# Fitting a minibinder to a UPF0033 domain

A cysteine, flanked by a lysine and a proline, sits in a loop just ahead of a helix in our target, a UPF0033 domain-containing protein from Alphaproteobacteria.

Target sequence: MAMTKSFRSWENNMDEPWVVHDLTGLKCPLMSIMLERKIAEKADLYIQVISDAALAEIDIPMTLKKCGYVVVDHWGQKPQYFRAEMSDFPKVDASHGCDS

Starting binder, 90 residues: QNLPISDEIKELFRENIKTSPGMRRELEELAKKNGISIEEALLKVAQYFMISMYIENGGDEEEARKEMIETIKQDPSILKDVAKMVLELQ

A model of the two together, with the target as the first chain:
């Protein structure tokens, strides 16, 4: 059973509506800070993050996991694209806490 | 070996803390949560910021330091945001 999957999208060919956060032009650490601020304003269930930062492959997944997301897709180069889905516990052990 | 944090950057941090009591209080709370002094907390924040800028600038230490200083001067509140990012993950 999919615990974090949306059931409202199956009539629309199963594509989830990805809310886009375009962070191109931002470098770390500003890029990660802006992503966190955007998620704090509205934690959409499905998000797509776009970045051309050198540290994007490290910082974007790390930030998304901190915010309670599971990264489900990653592609491209300059810019790179990340898709993530909100989850209650993205592969955490019972003794591990996660902010989101 | 960690990248050195220049005296200019250290003084910039101290100046922003002196002129922003709210920021000082939040940094002190974060330092307490991590079991470290505020000075140790500021060093961790500066090191993270500098290492990130260093990598983002292709390994150019001078450009990384310059951009870090410019970023803080344009928006001093970023020090609080970076501190939360670095120390709340601990």
């Amino acid at each position: 059973m999919a615990m974090t999957k949306s059931f409202r999208s199956w009539e629309n060919n199963m594509d989830e509506p990805w809310v886009v956060h375009d962070l191109t032009g931002l470098k770390c650490p500003l890029m990660s800070i802006m992503l966190e601020r955007k998620i704090a304003e509205k934690a959409d269930l499905y998000i797509q993050v776009i970045s051309d930062a050198a540290l994007a492959e490290i910082d974007i997944p790390m930030t998304l996991k901190k915010c309670g997301y599971v990264v489900v897709d990653h592609w491209g180069q300059k810019p790179q694209y990340f898709r993530a889905e909100m989850s209650d516990f993205p592969k955490v052990d019972a003794s591990h806490g996660c902010d989101s | 070996q960690n990248l050195p944090i220049s005296d200019e950057i250290k003084e910039l941090f101290r100046e922003n803390i002196k002129t922003s009591p709210g920021m000082r209080r939040e940094l002190e709370e974060l330092a307490k949560k991590n079991g470290i002094s505020i000075e140790e907390a500021l060093l961790k924040v500066a090191q993270y910021f500098m290492i990130s800028m260093y990598i983002e600038n292709g390994g150019d230490e001078e450009e990384a330091r310059k951009e870090m200083i410019e970023t803080i001067k344009q928006d001093p509140s970023i020090l609080k945001d970076v501190a939360k990012m670095v120390l709340e993950l601990q």

All structures and binding outcomes here are computed, and none has been tested by experiment. Each variant mutates the binder and is compared with the parent sequence, meaning the best design so far.

## M85R

Binder M85 lies in helix 5, with no contacts to assign because the starting design has no reliable pose. Is the target predicted to be bound less tightly after M85R?

Result: No, far more tightly. R85 forms salt bridges with target E36 and D59, hydrogen-bonds to T63 and packs against I33. Its long, positive side chain probably anchors the binder at this acidic patch in a way methionine cannot. This variant becomes the parent sequence.

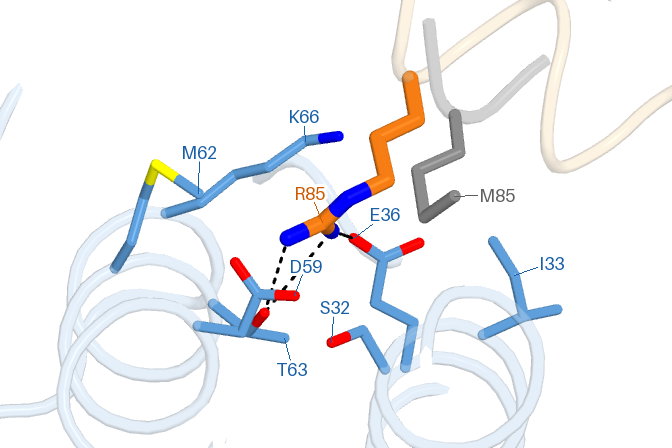
M85R near target I33, E36, D59 and T63, with the old side chain gray, the new one orange and target residues blue. The close-ups each come from a single predicted structure, whose polar contacts are dashed; only those that persist from model to model count as bonds in the text.

## A64T

A64, in helix 4, makes no lasting contact with the target. What is the expected effect of A64T on binding?

Result: It is expected to diminish binding greatly, and no dependable pose remains. Contacts do not explain this, though branched threonine may suit the helix less well than alanine.

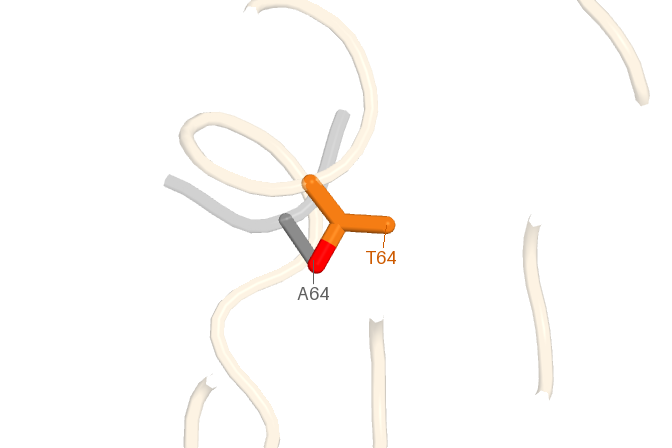
A64T, with no target residue near enough to draw.

## N57L

N57, in helix 3, hydrogen-bonds to target K27. Is the N57L variant expected to keep, gain or lose binding?

Result: It is likely to lose much of its binding, and its placement becomes uncertain. Leucine cannot accept a hydrogen bond, which plausibly leaves the lysine short of a partner.

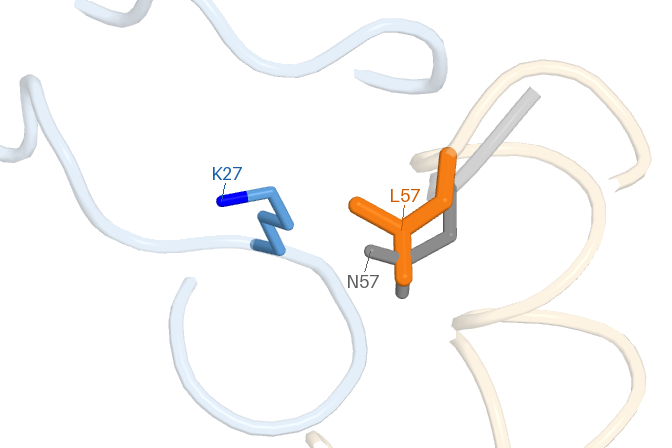
N57L beside target K27.

## S77D and R85I

In helix 5, S77 hydrogen-bonds to target R37, while R85 engages target I33, E36, D59 and T63. Do S77D and R85I loosen the predicted hold on the target?

Result: Yes, greatly, leaving no settled pose. Isoleucine cannot form salt bridges, making it a natural suspect, but S77D may contribute.

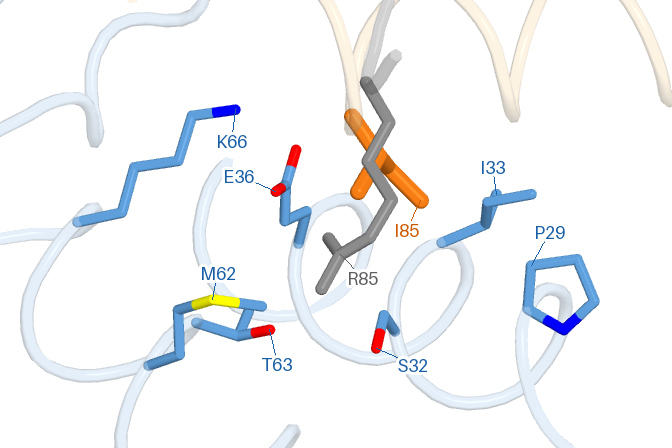
R85I among target I33, E36 and T63.

## E56A

E56, in helix 3, packs against target K27, C28, A53, A54 and L55, and hydrogen-bonds to the backbone of C28, A54 and L55. How should we expect E56A to affect binding?

Result: Expect a large loss, with no trustworthy pose. The carboxylate appears to tie two target loops to the binder by accepting bonds from backbone NH groups, which a methyl group cannot do.

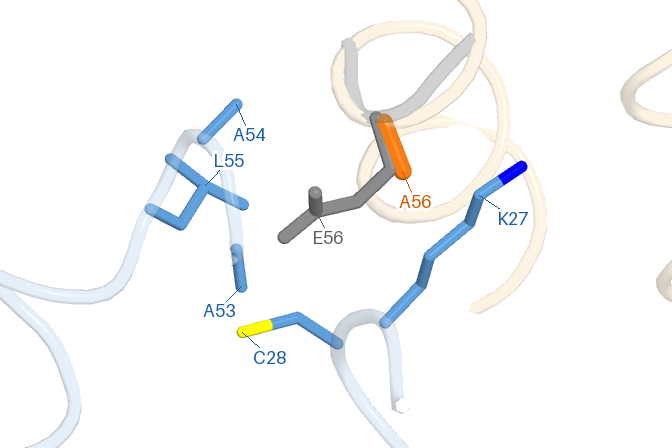
E56A near target C28, A54 and L55, with the designs superimposed.

## S52N

S52, also in helix 3, rests against target C28. Would you predict that the S52N variant keeps, gains or loses binding?

Result: It is likely to gain binding. N52 touches target P29 and L55 as well as C28, although binder V82 loses contact with P29. The somewhat larger side chain seems to fill this spot better, and the parent sequence now includes it.

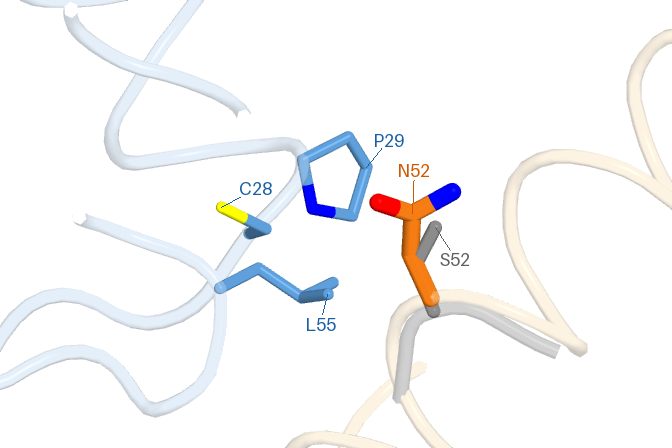
S52N beside target C28, P29 and L55.

## E29K and R85Y

Binder E29, in helix 2, has no regular target partner. R85 bonds with target E36, D59 and T63, close to the like charge of target K66. Is the modelled grip weaker after E29K and R85Y?

Result: Yes, far weaker. K29 has no partner either. Y85 packs against target S32 and E36 and keeps the T63 hydrogen bond, but the salt bridges vanish. Binder S77 also releases target R37, and binder E88 approaches the like charge of target E36. Losing the positive charge at 85 is a plausible cause, although E29K is not tested alone.

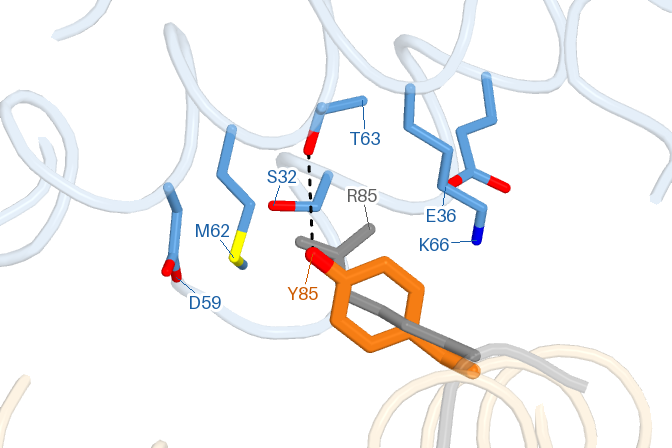
R85Y among target S32, E36, D59 and T63.

## D75Q and I78P

D75, in a binder loop, forms a salt bridge with target R37, and I78, in helix 5, packs against target L30 and I33. What should D75Q and I78P do to predicted binding?

Result: They diminish it sharply, and the pose becomes unreliable. Glutamine removes a charge, while proline can distort a helix and offers less nonpolar surface. Either could be responsible.

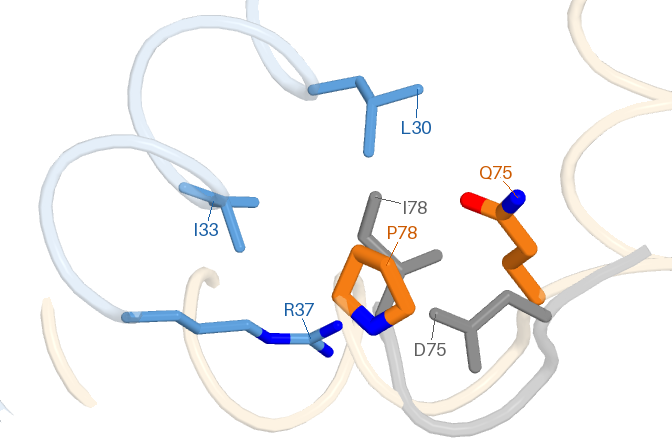
D75Q and I78P near target L30, I33 and R37, with the designs superimposed.

## N52Q and E67A

N52 touches target C28, P29 and L55. E67, in helix 4, packs against target K27 and forms a salt bridge with it. Is binding expected to hold, rise or fall with N52Q and E67A?

Result: It is likely to fall steeply, with no clear pose left. Glutamine may be too long for its space, and alanine cannot pair with lysine, but these effects cannot be separated.

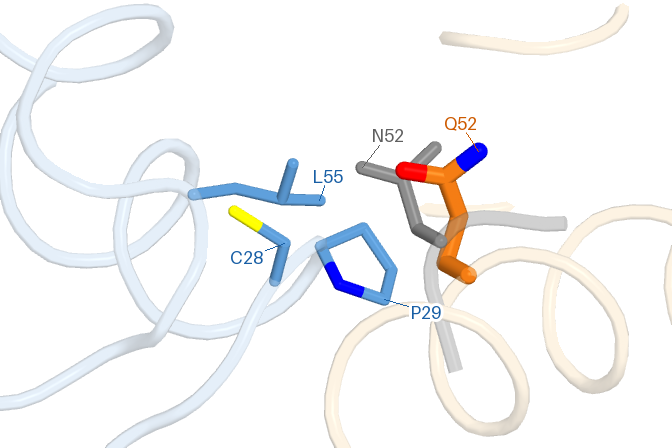
N52Q beside target C28, P29 and L55.

## E63Q and L79A

Neither E63, in helix 4, nor L79, in helix 5, stays in contact with the target. Is the target predicted to be held less tightly after E63Q and L79A?

Result: No, more tightly, and both mutations join the parent sequence. Neither new residue settles against the target. Binder N57 gains packing against target K27 as binder E67 loses it, and binder E88 nears target E36. These shifts do not readily explain the gain.

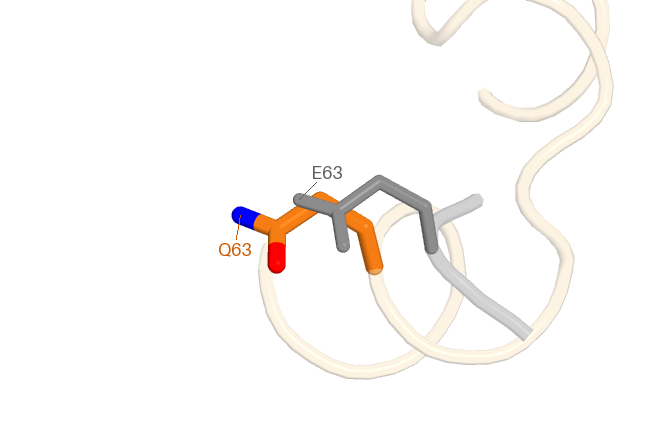
E63Q, with no target residue within drawing range.

## E67R and S77E

E67 forms a salt bridge with target K27, and S77 hydrogen-bonds to target R37. What effect on binding do you expect from E67R and S77E?

Result: They are expected to diminish it greatly, and no convincing pose emerges. Arginine could repel K27. Glutamate looks suited to R37, yet both variants with an acid at 77 fare badly, each with a second mutation that clouds the cause.

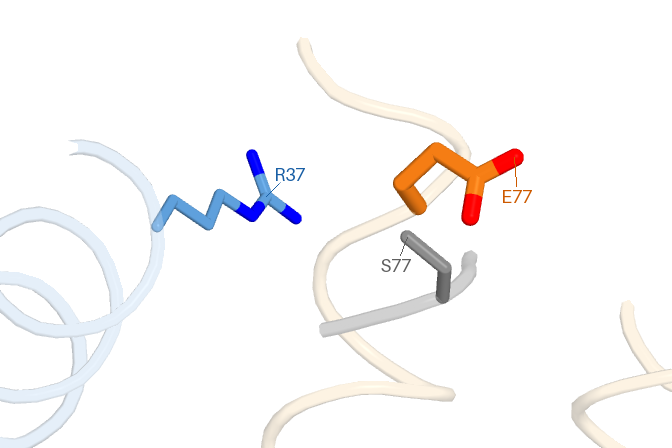
S77E beside target R37.

## E56Y

E56 nestles against target K27, C28, A53 and A54, bonding to the backbone of C28, A54 and L55. Is the E56Y variant predicted to keep, gain or lose binding?

Result: It is likely to lose a great deal. The binder takes a different pose, with Y56 against target L23, L26 and M34. Since both small alanine and bulky tyrosine fare poorly, the site probably needs glutamate's hydrogen bonding.

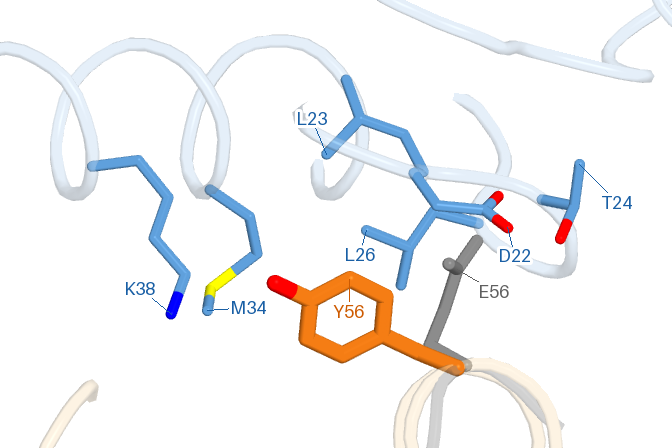
E56Y near target L23, L26 and M34, with the designs superimposed.

## R85S

R85 pairs with target E36 and D59 and hydrogen-bonds to T63, with target K66 nearby. Does R85S weaken the computed interaction?

Result: Yes, severely, and the binder has no well-defined position. This single mutation isolates the arginine's importance. Methionine, isoleucine, tyrosine and serine all lack its charge, suggesting that the salt bridges matter most.

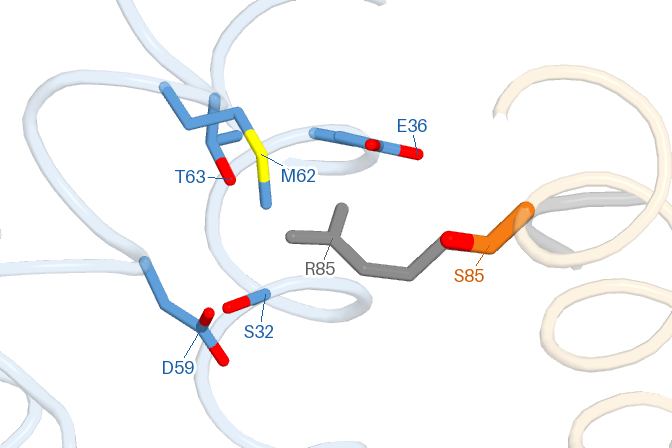
R85S near target E36, D59 and T63, with the designs superimposed.

## T71I and K84R

T71, in helix 4, only grazes target L30, and K84, in helix 5, just brushes target D99. What is the expected effect of T71I and K84R?

Result: They are expected to enhance binding, and both enter the parent sequence. I71 packs against target L30 and R84 hydrogen-bonds to target S95, while binder N57 loses its packing against target K27. Added nonpolar contact, the new hydrogen bond or both could account for the gain.

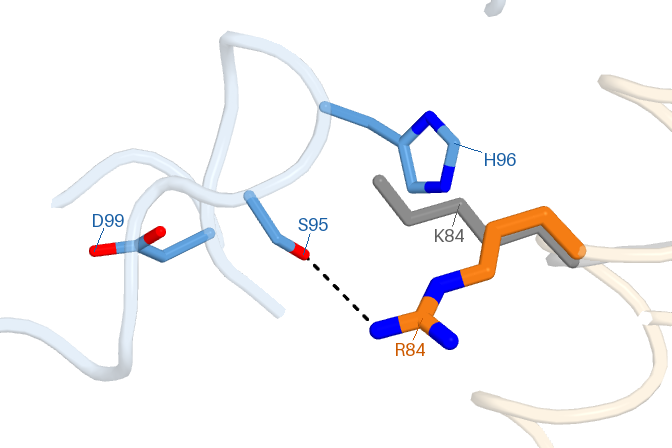
K84R near target S95, H96 and D99.

## E88S and L89T

Near the end of helix 5, E88 lies close to the like charge of target E36, and L89 packs against target M62. Should we expect E88S and L89T to preserve, raise or lower binding?

Result: They are likely to lower it. Neither new residue keeps a target contact, and any relief of repulsion appears insufficient. Serine and threonine may weaken the end of the helix that carries R85.

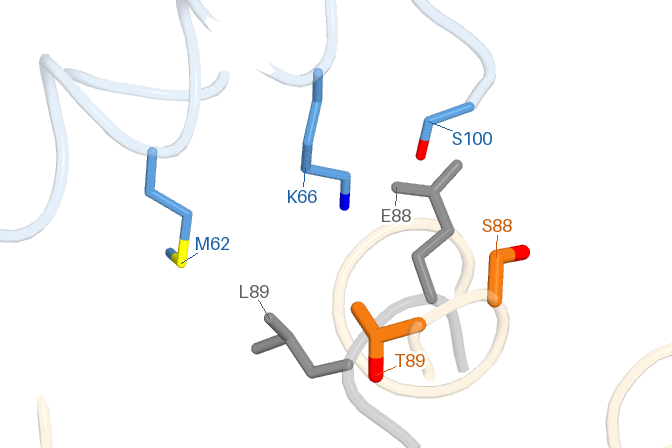
E88S and L89T near target M62, K66 and S100.

## L89M

L89 leans on target M62. Is the target predicted to be bound less tightly after L89M?

Result: No, about equally tightly, so the parent sequence stays. M89 has no persistent target contact, suggesting that packing against M62 is dispensable and does not by itself explain the previous loss.

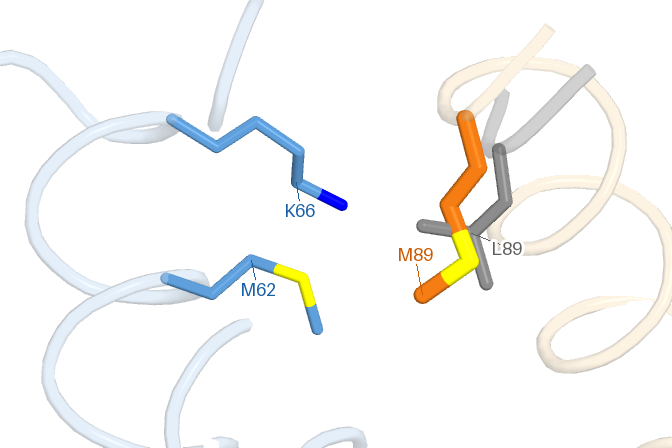
L89M near target M62 and K66.

## R84D

R84 hydrogen-bonds to target S95. How is R84D expected to change binding?

Result: It is expected to diminish it. D84 makes no lasting target contact. Aspartate may be too short to reach S95, and its negative charge could be unwelcome near target D99.

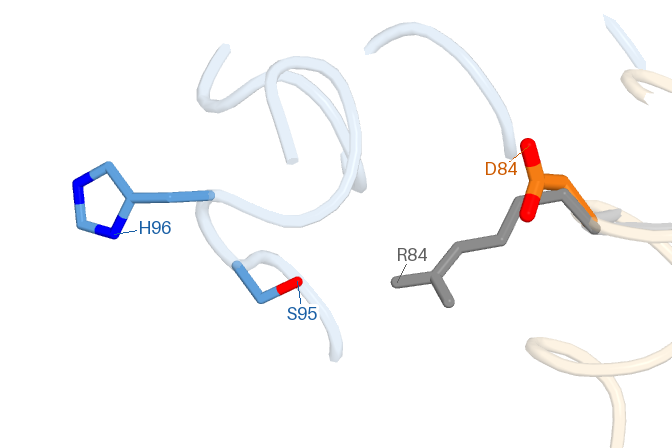
R84D near target S95 and H96.

## K66R and L89M

Binder K66, in helix 4, has no stable target contact, while L89 touches target M62. Is a variant with K66R and L89M expected to keep, gain or lose binding?

Result: It is likely to keep about the same binding, and is not carried forward. Neither new residue engages the target, and binder N57 regains packing against target K27 without evident benefit.

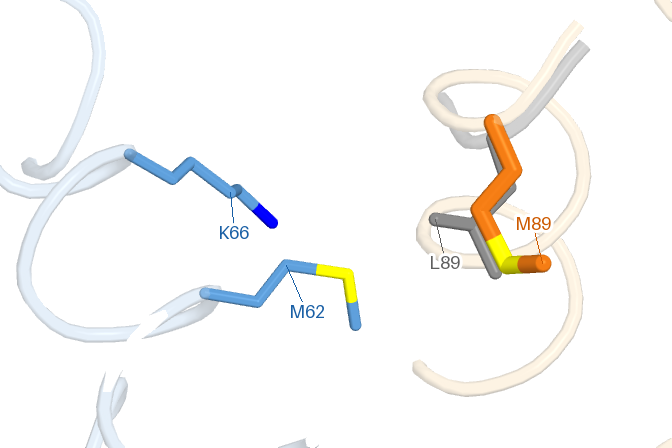
L89M beside target M62 and K66.

## K66R

Binder K66 has no regular partner on the target. Does K66R alone loosen predicted binding?

Result: No, it is about equally tight, and the parent sequence stands. R66 also makes no sustained contact, so this swap, which preserves charge, probably changes little.

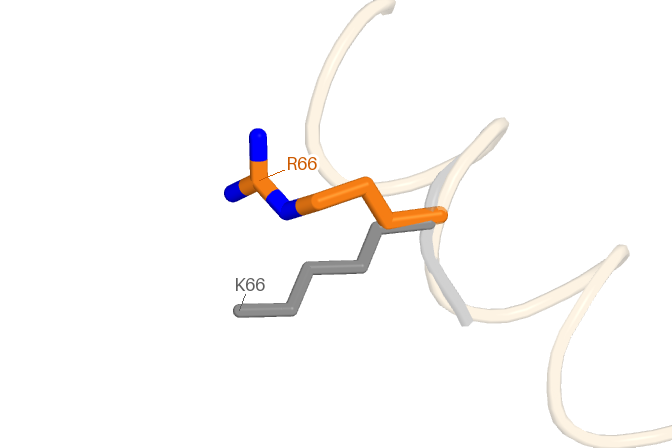
Binder K66R, with no target residue close enough to show.

## The resulting design

The best design is the variant that adds T71I and K84R to the earlier M85R, S52N, E63Q and L79A. It is predicted to bind far better than the start, with a confidently modelled interface.

Final binder: QNLPISDEIKELFRENIKTSPGMRRELEELAKKNGISIEEALLKVAQYFMINMYIENGGDEEQARKEMIEIIKQDPSIAKDVARRVLELQ

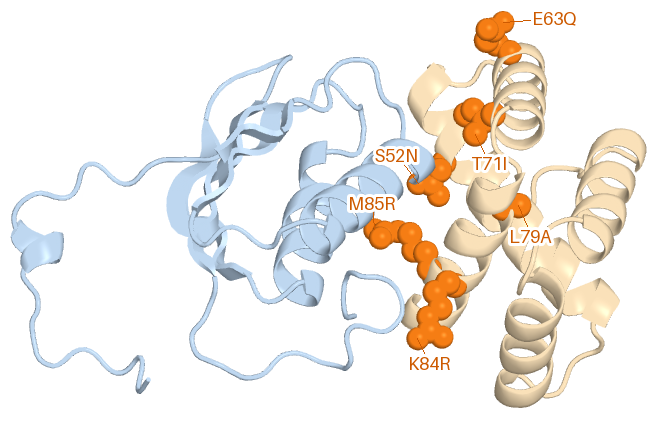
The final complex, with the target pale blue, the binder pale orange and side chains that differ from the start as orange spheres.

## What this target wants

The predictions favor two charged anchors on the binder: arginine at 85, reaching target E36, D59 and T63, and glutamate at 56, bonding to the backbone of target C28, A54 and L55.

Around them, the models favor complementary polar partners. Target K27 takes binder N57 and E67, target R37 takes binder D75, S77 and D81, and target S95 takes binder R84. Asparagine at binder position 52 fits against target C28, P29 and L55. Binder F49, I55, I71, I78 and V82 cover the nonpolar surface of target P29, L30, I33 and L55, though none is tested individually.

The predictions argue against replacing either anchor, or placing leucine at binder position 57, aspartate at 84 or threonine at 64, even though A64 makes no steady target contact. Paired mutations also counsel caution about proline at 78, acids at 77, removing the acids at 67 and 75, and small polar residues at 88 and 89. Arginine at binder position 66 and methionine at 89 are tolerated without predicted gain.